Designing a minibinder for a Paenibacillus nucleotidyltransferase family protein

This site poses a mixed chemical problem: its loops offer hydrophobic side chains and backbone groups amid acidic and basic residues. A binder must cover the greasy parts without leaving buried polar groups unpaired.

The target sequence: MEIKDLVRITVELKESGISYALGGSGLLHALGLVEQVNDWDLLVECPKEKLLKVIQGYSWQEQPSGDGLFASEYRIQVVPLSIDFIGYFALRSIKGIVRLPLEKGVGEGKGNRDGHSGSWHGIPLSAPETWYVAYTMMGRESKAELLYNYLKHTNRNEELIRKLVRNEMMEESIKENLLQLLA

The 93-residue starting binder: LLKDEEDKEEFKRLYRRLRSLVRRLMRGEGDKEALAVEIFKYAPKLASLVSKHSREHTKVLDRMIIHVQKKDYEGLRAAFEELRALAHEAFGV

Modelled complex:
Amino acid sequence: MEIKDLVRITVELKESGISYALGGSGLLHALGLVEQVNDWDLLVECPKEKLLKVIQGYSWQEQPSGDGLFASEYRIQVVPLSIDFIGYFALRSIKGIVRLPLEKGVGEGKGNRDGHSGSWHGIPLSAPETWYVAYTMMGRESKAELLYNYLKHTNRNEELIRKLVRNEMMEESIKENLLQLLA
Amino acid sequence: LLKDEEDKEEFKRLYRRLRSLVRRLMRGEGDKEALAVEIFKYAPKLASLVSKHSREHTKVLDRMIIHVQKKDYEGLRAAFEELRALAHEAFGV
């Protein structure tokens, strides 16, 4: 996996004023939880056309979103770089659509240490709490468990946990598991 | 990349579980709401496995997810029949 290309494109995002964070398996790798990353998931919050202008020099394609489990506003893949952009991240639960806001790792401890929840190679990391929820909702139990165990033994973003638990569209079992992290 | 006998066996296990849940829902057996929750639990797991093989084939599972959420059980049945045809052709189940 070419980190140089990931860093380059994230600099372009920052220079364009686009909010972004590394999620998915890239987040797991940055936290030391997995050794291999097949693709980079970048959460972004901007109008699709703004992202497309930044990446117009790359070969990209749009993936389906909104008509199934994935309820994000858009998904754009930059194939040569194995980068998946997820615009306004959201997943469907049986209760409705769960919006997963772009939050960076641990609240007050953010970036104090060598960026376990802050940044990695200058790239902001998405919150492990958010991705625990996301992987659970996607049925990716092994990855969800890695993050849950990580959260049991590190600083947690308690404010984010409470925000997630208050989401009326989130399934009760997920809320219960998140609340156990506060105990 | 799509390999391997472990993924095929896992697909068959999850598919058979999902099939049982859908059939019970259609027959009116048990608690309809509890069955819907279980279907919504297993459909994403299957979609995760299918996406390793073909993202095109995940579309039927996404339709099932929408139908269950909307309590459209006739739509669920129709989408499940498509899934059954795909599973039979791909894996002999």
């Amino acid at each position: 996996m070419e980190i140089k290309d990931l860093v380059r494109i994230t600099v372009e995002l920052k220079e364009s004023g686009i909010s972004y964070a590394l999620g998915g398996s890239g987040l797991l790798h940055a936290l030391g939880l997995v050794e291999q990353v097949n693709d980079w998931d970048l959460l972004v919050e901007c109008p699709k056309e703004k992202l497309l202008k930044v990446i117009q020099g790359y070969s990209w394609q749009e993936q389906p979103s909104g008509d199934g489990l994935f309820a994000s506003e858009y998904r754009i893949q930059v194939v040569p770089l194995s980068i998946d952009f997820i615009g306004y991240f959201a997943l469907r639960s049986i209760k409705g659509i769960v919006r997963l806001p772009l939050e960076k790792g641990v609240g007050e401890g953010k970036g104090n240490r060598d960026g376990h929840s802050g940044s990695w190679h200058g790239i902001p990391l998405s919150a492990p709490e958010t991705w625990y929820v996301a992987y659970t909702m996607m049925g990716r139990e092994s990855k969800a468990e890695l993050l849950y165990n990580y959260l049991k033994h590190t600083n947690r973003n308690e404010e984010l946990i409470r925000k997630l638990v208050r989401n009326e569209m989130m399934e009760e079992s997920i809320k219960e598991n998140l609340l156990q992290l506060l105990a | 990349l799509l390999k391997d006998e472990e993924d095929k066996e896992e697909f068959k296990r999850l598919y058979r579980r999902l099939r049982s849940l859908v059939r019970r829902l259609m027959r009116g057996e048990g608690d309809k709401e509890a069955l819907a929750v279980e279907i919504f639990k297993y459909a994403p797991k299957l979609a995760s496995l299918v996406s390793k093989h073909s993202r095109e084939h995940t579309k039927v599972l996404d339709r099932m997810i929408i139908h269950v959420q909307k309590k459209d059980y006739e739509g669920l049945r129709a989408a499940f029949e498509e899934l059954r045809a795909l599973a039979h052709e791909a894996f002999g189940v």

Nothing here is measured in a lab; every structure and outcome is computed. Each round modifies the template, the best design so far and initially the starting binder. Substitutions are always in the binder, whose second helix carries positions 36 to 48 and whose third carries 55 to 69.

Q: In round 1, F40 packs against target R92, S93 and I94, R55 sits near like-charged target R75, and I65 grazes target L69 and R92. Would F40M/R55F/I65L be an upgrade?

A: No, a large predicted downgrade. No reliable binding pose emerges, and the three substitutions cannot be judged separately.

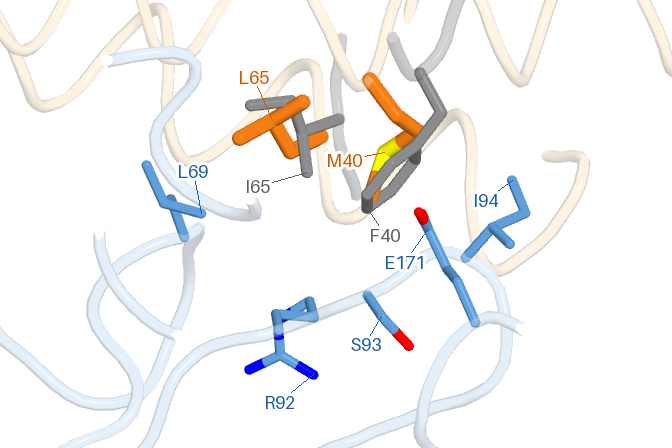
F40M and I65L near target L69, R92, S93 and I94, with old side chains gray, new ones orange and target residues blue. Here and below, any dashes link polar atoms that lie close in one sampled model; some don't hold up in repeat predictions, and the text doesn't count them.

Q: S48 hydrogen-bonds to target R140, and V68 brushes target I94 near F40. What is round 2's F40L/S48R/V68I likely to do to binding?

A: Likely diminish it greatly. The binder's placement becomes uncertain. Arginine beside target R140 could be repelled, though it is not tested alone.

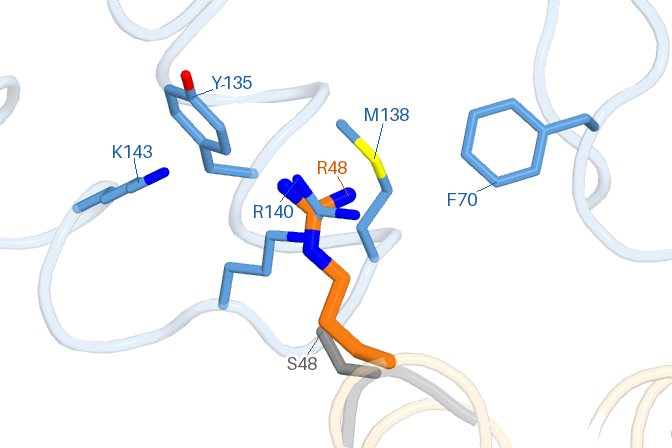
S48R, overlaid on the earlier pose, near target M138 and R140.

Q: D62 rests on target G68 and hydrogen-bonds to the target L69 backbone. Round 3 alters it along with F40 and R55: how does the affinity of F40L/R55K/D62E compare?

A: Predicted affinity is far lower, with no dependable pose. Both charges are preserved, so shape and reach may matter.

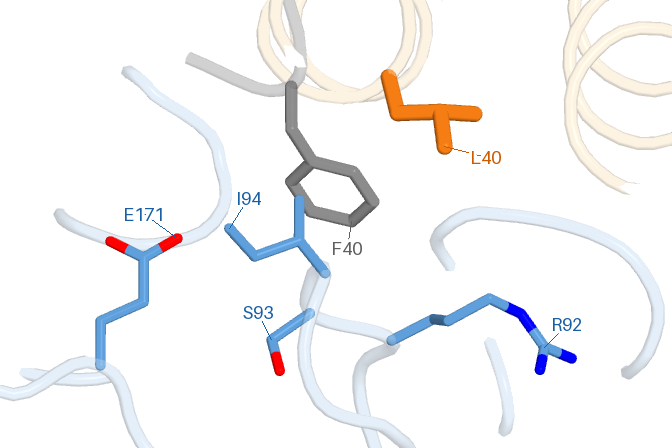
F40L beside target R92, S93 and I94.

Q: P44 contacts target M138, while Q69 hydrogen-bonds to target R92 and the S93 backbone and packs on R92 and I94. Does round 4's F40Y/P44E/Q69M make a poorer binder?

A: Yes, a much poorer one in the prediction, with no clear docking. Methionine cannot reproduce glutamine's hydrogen bonds, one possible cause among several.

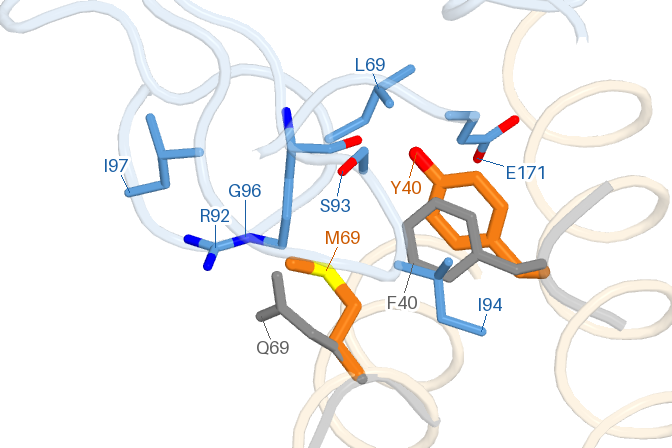
Q69M and F40Y, overlaid on the earlier pose, near target R92, S93 and I94.

Q: K45 lies against target G139 and forms a salt bridge with target E141. Round 5 replaces it, D62 and Q69: how does binding shift with K45I/D62E/Q69R?

A: Predicted binding shifts sharply downward, and the pose is unresolved. Losing the salt bridge or bringing another positive charge toward target R92 could contribute.

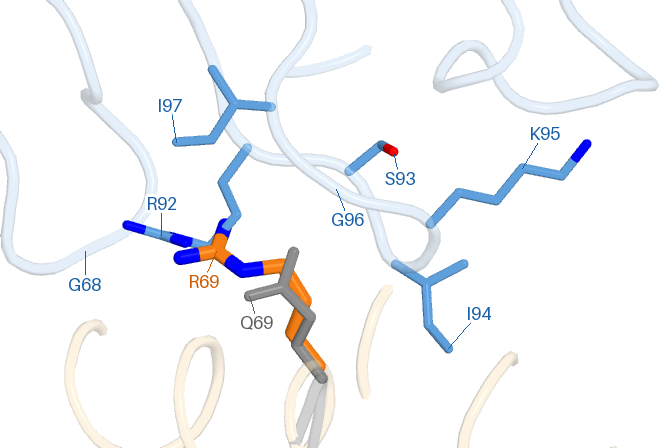
Q69R, overlaid on the earlier pose, near target R92, S93 and I94.

Q: Round 6 changes only the ring lying on target R92, S93 and I94. F40N: good idea or bad idea?

A: Bad idea; predicted binding drops steeply and no convincing complex forms. A small polar amide probably cannot cover the surface that phenylalanine does.

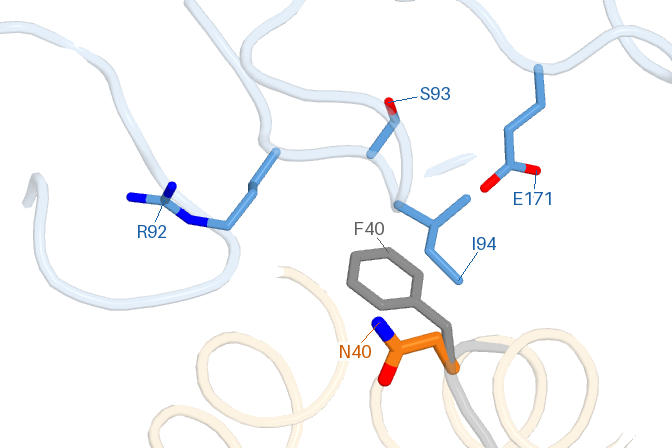
F40N, overlaid on the earlier pose, beside target R92, S93 and I94.

Q: Suppose round 7 swaps in R55E, reversing the charge near target R75. Is that an upgrade?

A: No, a predicted downgrade. E55 finds no lasting partner. Binder K52 gains salt bridges to target D39 and D41, and P44 reaches target L69, while Q69 leaves target I94. These contacts do not clearly explain the decline.

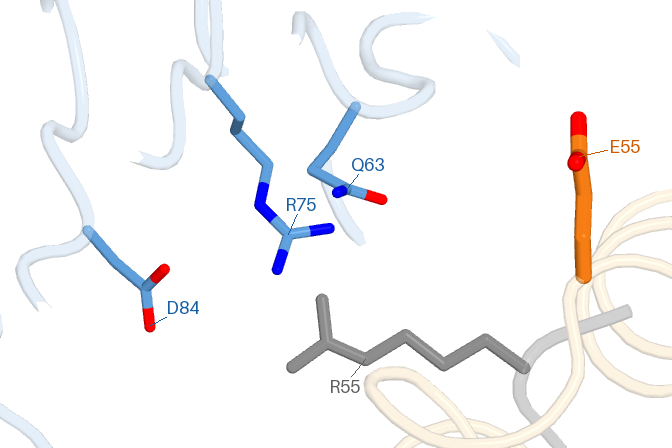
R55E near target Q63, R75 and D84.

Q: Round 8 revisits F40 and V68, both by target I94, and D62, on target G68. What is F40Q/D62E/V68S likely to do?

A: Likely weaken binding severely. No trustworthy pose remains. Losing the ring may suffice, as with F40N, but this combination cannot show that.

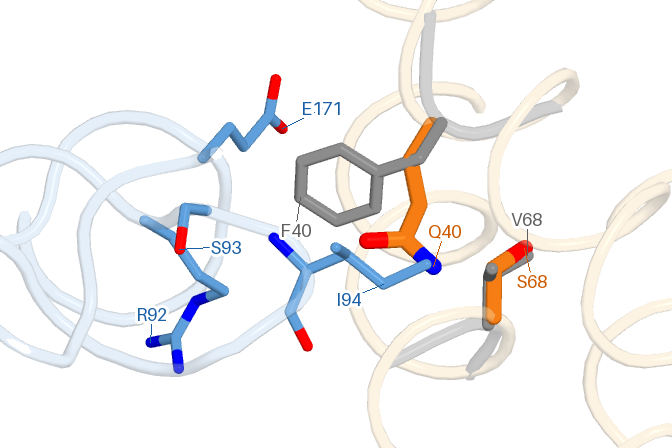
F40Q and V68S, overlaid on the earlier pose, near target R92, S93 and I94.

Q: A36 skims target I94, and I66 packs against target D67, G68 and R92, close to D62. How does round 9's A36I/D62A/I66T compare in affinity?

A: Much lower, by prediction, and its position is uncertain. Threonine offers less hydrophobic surface and alanine cannot accept a side-chain hydrogen bond; neither effect is isolated.

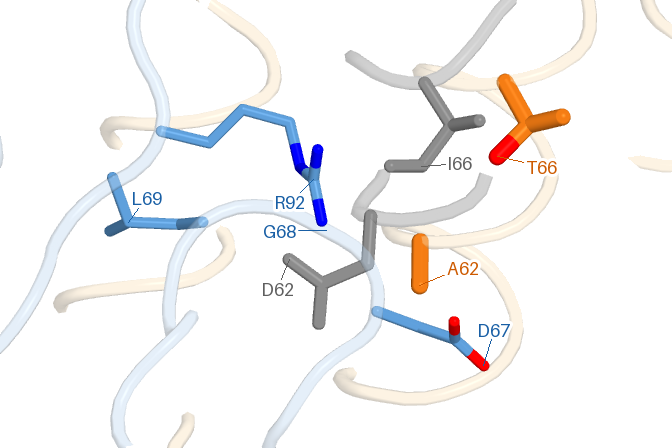
D62A and I66T near target D67, G68, L69 and R92.

Q: Round 10's F40E puts an acid where the ring meets target R92, S93 and I94. Is this a poorer binder?

A: Yes, a far poorer one as modelled, without a settled pose. Any attraction to target R92 apparently cannot repay the lost hydrophobic packing.

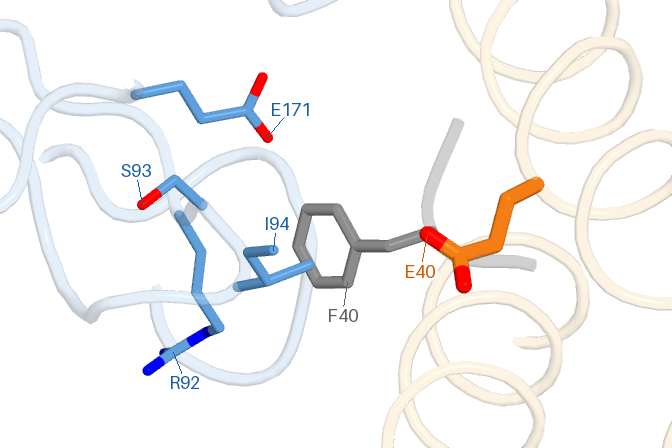
F40E beside target R92, S93 and I94.

Q: Round 11 replaces the glutamine bonded to target R92 and S93. How does binding shift with Q69V?

A: It shifts downward in the prediction. V69 only grazes target S93 and I94, probably because it lacks both the reach and the hydrogen-bonding amide.

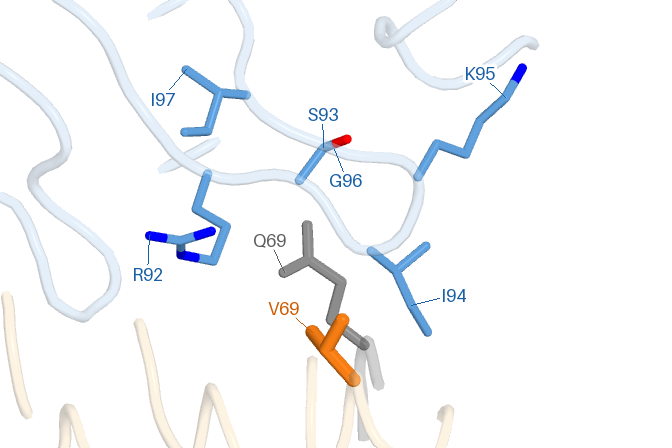
Q69V near target R92, S93 and I94.

Q: Round 12 alters just the aspartate that holds the target L69 backbone. Is D62T a good idea?

A: No; predicted binding falls heavily, leaving no reliable pose. Threonine branches next to the backbone, which may fit badly against this loop or strain the binder's helix.

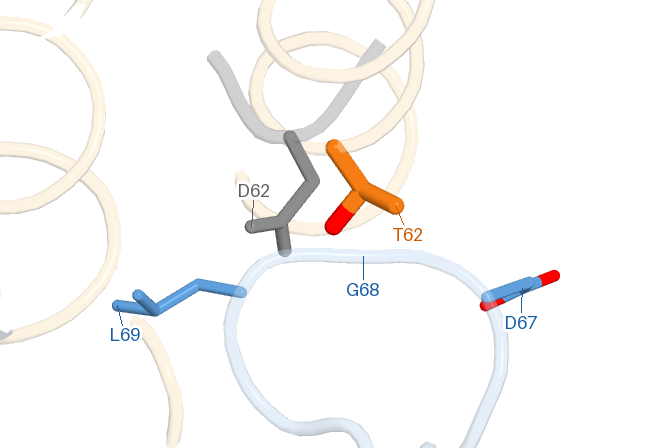
D62T near target D67, G68 and L69.

Q: Round 13 changes P44 on target M138, R55 near target R75 and D62 on target G68. Would P44D/R55Q/D62S be an upgrade?

A: No, a major predicted downgrade, with docking unresolved. An acid beside methionine could be costly, but the other substitutions cloud that reading.

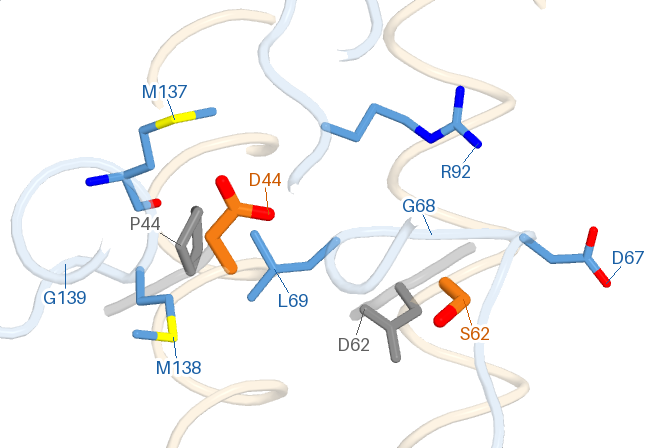
P44D and D62S near target G68, L69 and M138.

Q: P44, D62 and I65 face target M138, G68 and L69, respectively. What is round 14's P44Y/D62Y/I65Y likely to do?

A: Likely reduce binding drastically. No credible pose appears, perhaps because three bulky rings crowd the interface.

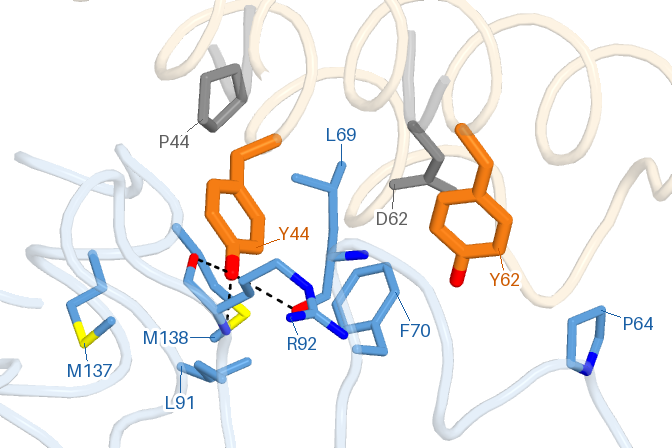
P44Y and D62Y near target L69, F70 and M138.

Q: Round 15 removes the positive charge near target R75. How does R55N compare in affinity?

A: Predicted affinity is lower. N55 contacts target P64; binder P44, S51 and K52 gain target L69, F70 and D39, respectively, while Q69 loses target I94. The contacts leave the drop unexplained, but together with R55E it suggests that arginine contributes more than any repulsion costs.

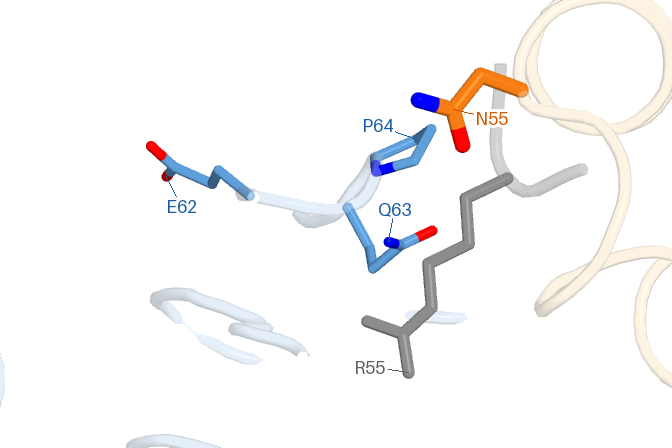
R55N near target E62, Q63 and P64, with the old binder overlaid on the new pose.

Q: Round 16 exchanges the proline resting on target M138. Does P44S make a poorer binder?

A: No, a far better one by prediction, and it becomes the template. Binder S44 and A47 pack on target L69, S48 takes up target M138, and V37 reaches target I94 as Q69 leaves it. Serine is small and restores a backbone NH, which may let the second helix settle more closely.

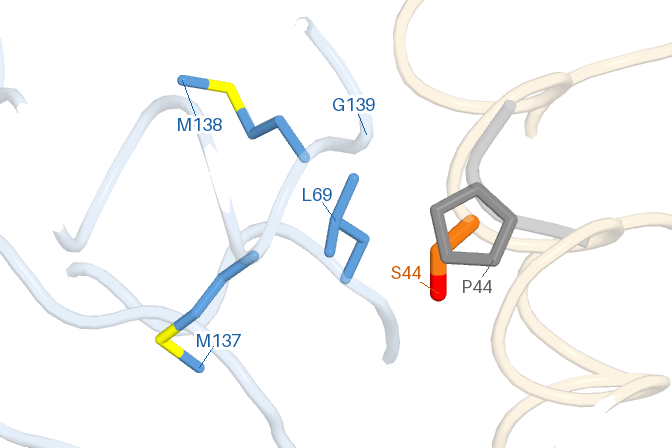
P44S near target L69, M137, M138 and G139.

Q: Round 17 enlarges the ring on target R92, S93 and I94 in this new template. How does binding shift with F40W?

A: Predicted binding shifts downward. W40 keeps those partners, but binder V37 loses target I94, and Q69 loses its hydrogen bond and packing with target R92. The larger ring probably displaces its neighbours, so F40 stays.

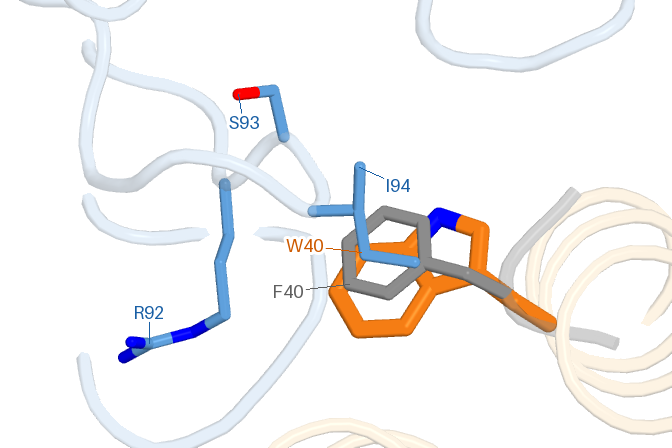
F40W beside target R92, S93 and I94.

Q: In round 18, V37 touches target I94, H57 has no stable partner, and D62 contacts target D67, G68 and the L69 backbone. V37K/H57L/D62G: good idea or bad?

A: Good idea; predicted affinity rises, and all three are kept. K37 still packs on target I94, L57 has no steady partner, and G62 merely brushes target D67 and G68. Binder K45 gains a hydrogen bond to the target G139 backbone, the S51 backbone bonds to target R75, and T58 meets target P64. Glycine may allow a closer approach, though no single substitution can be credited. Evidently D62's hydrogen bond is dispensable in this setting.

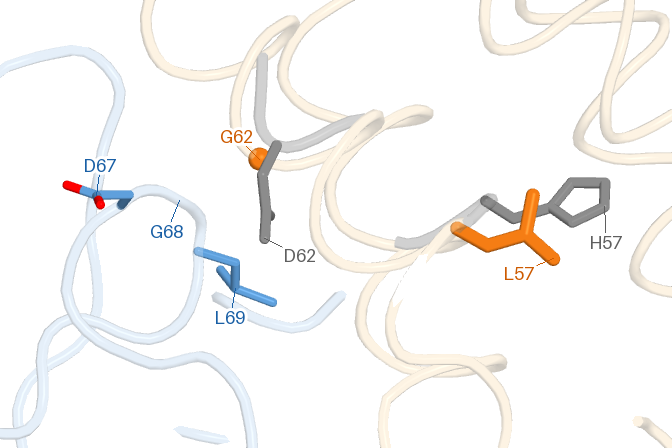
D62G and H57L, with target D67, G68 and L69.

The best design carries V37K/P44S/H57L/D62G and is predicted to bind far better than the start, with a confidently modelled interface: LLKDEEDKEEFKRLYRRLRSLVRRLMRGEGDKEALAKEIFKYASKLASLVSKHSRELTKVLGRMIIHVQKKDYEGLRAAFEELRALAHEAFGV

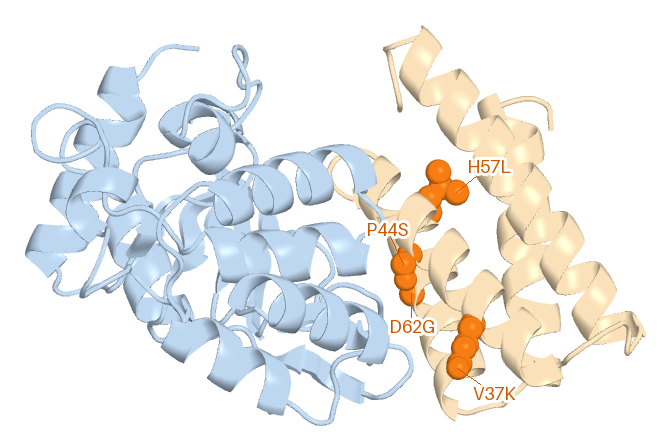
The final complex, with the target pale blue, the binder pale orange and side chains that differ from the start as orange spheres.

The predictions favor phenylalanine at binder position 40, covering target R92, S93 and I94, and glutamine at 69, hydrogen-bonding to target R92 and S93. They favor small serine at 44, which joins A47 and I65 around target L69, while I66 covers target D67 and G68. Arginine is preferred at 55, where it finally bonds to the target E62 backbone and packs on P64. Position 62 accepts aspartate, or glycine in the final combination.

Polar contacts complete the modelled interface, although none is tested alone: binder K45 with target E141, S48 with target R140, and K52 with target D39, D41 and D84. The predictions argue against polar or oversized replacements at 40, valine at 69, threonine at 62, and trading away R55 merely because a like charge lies nearby.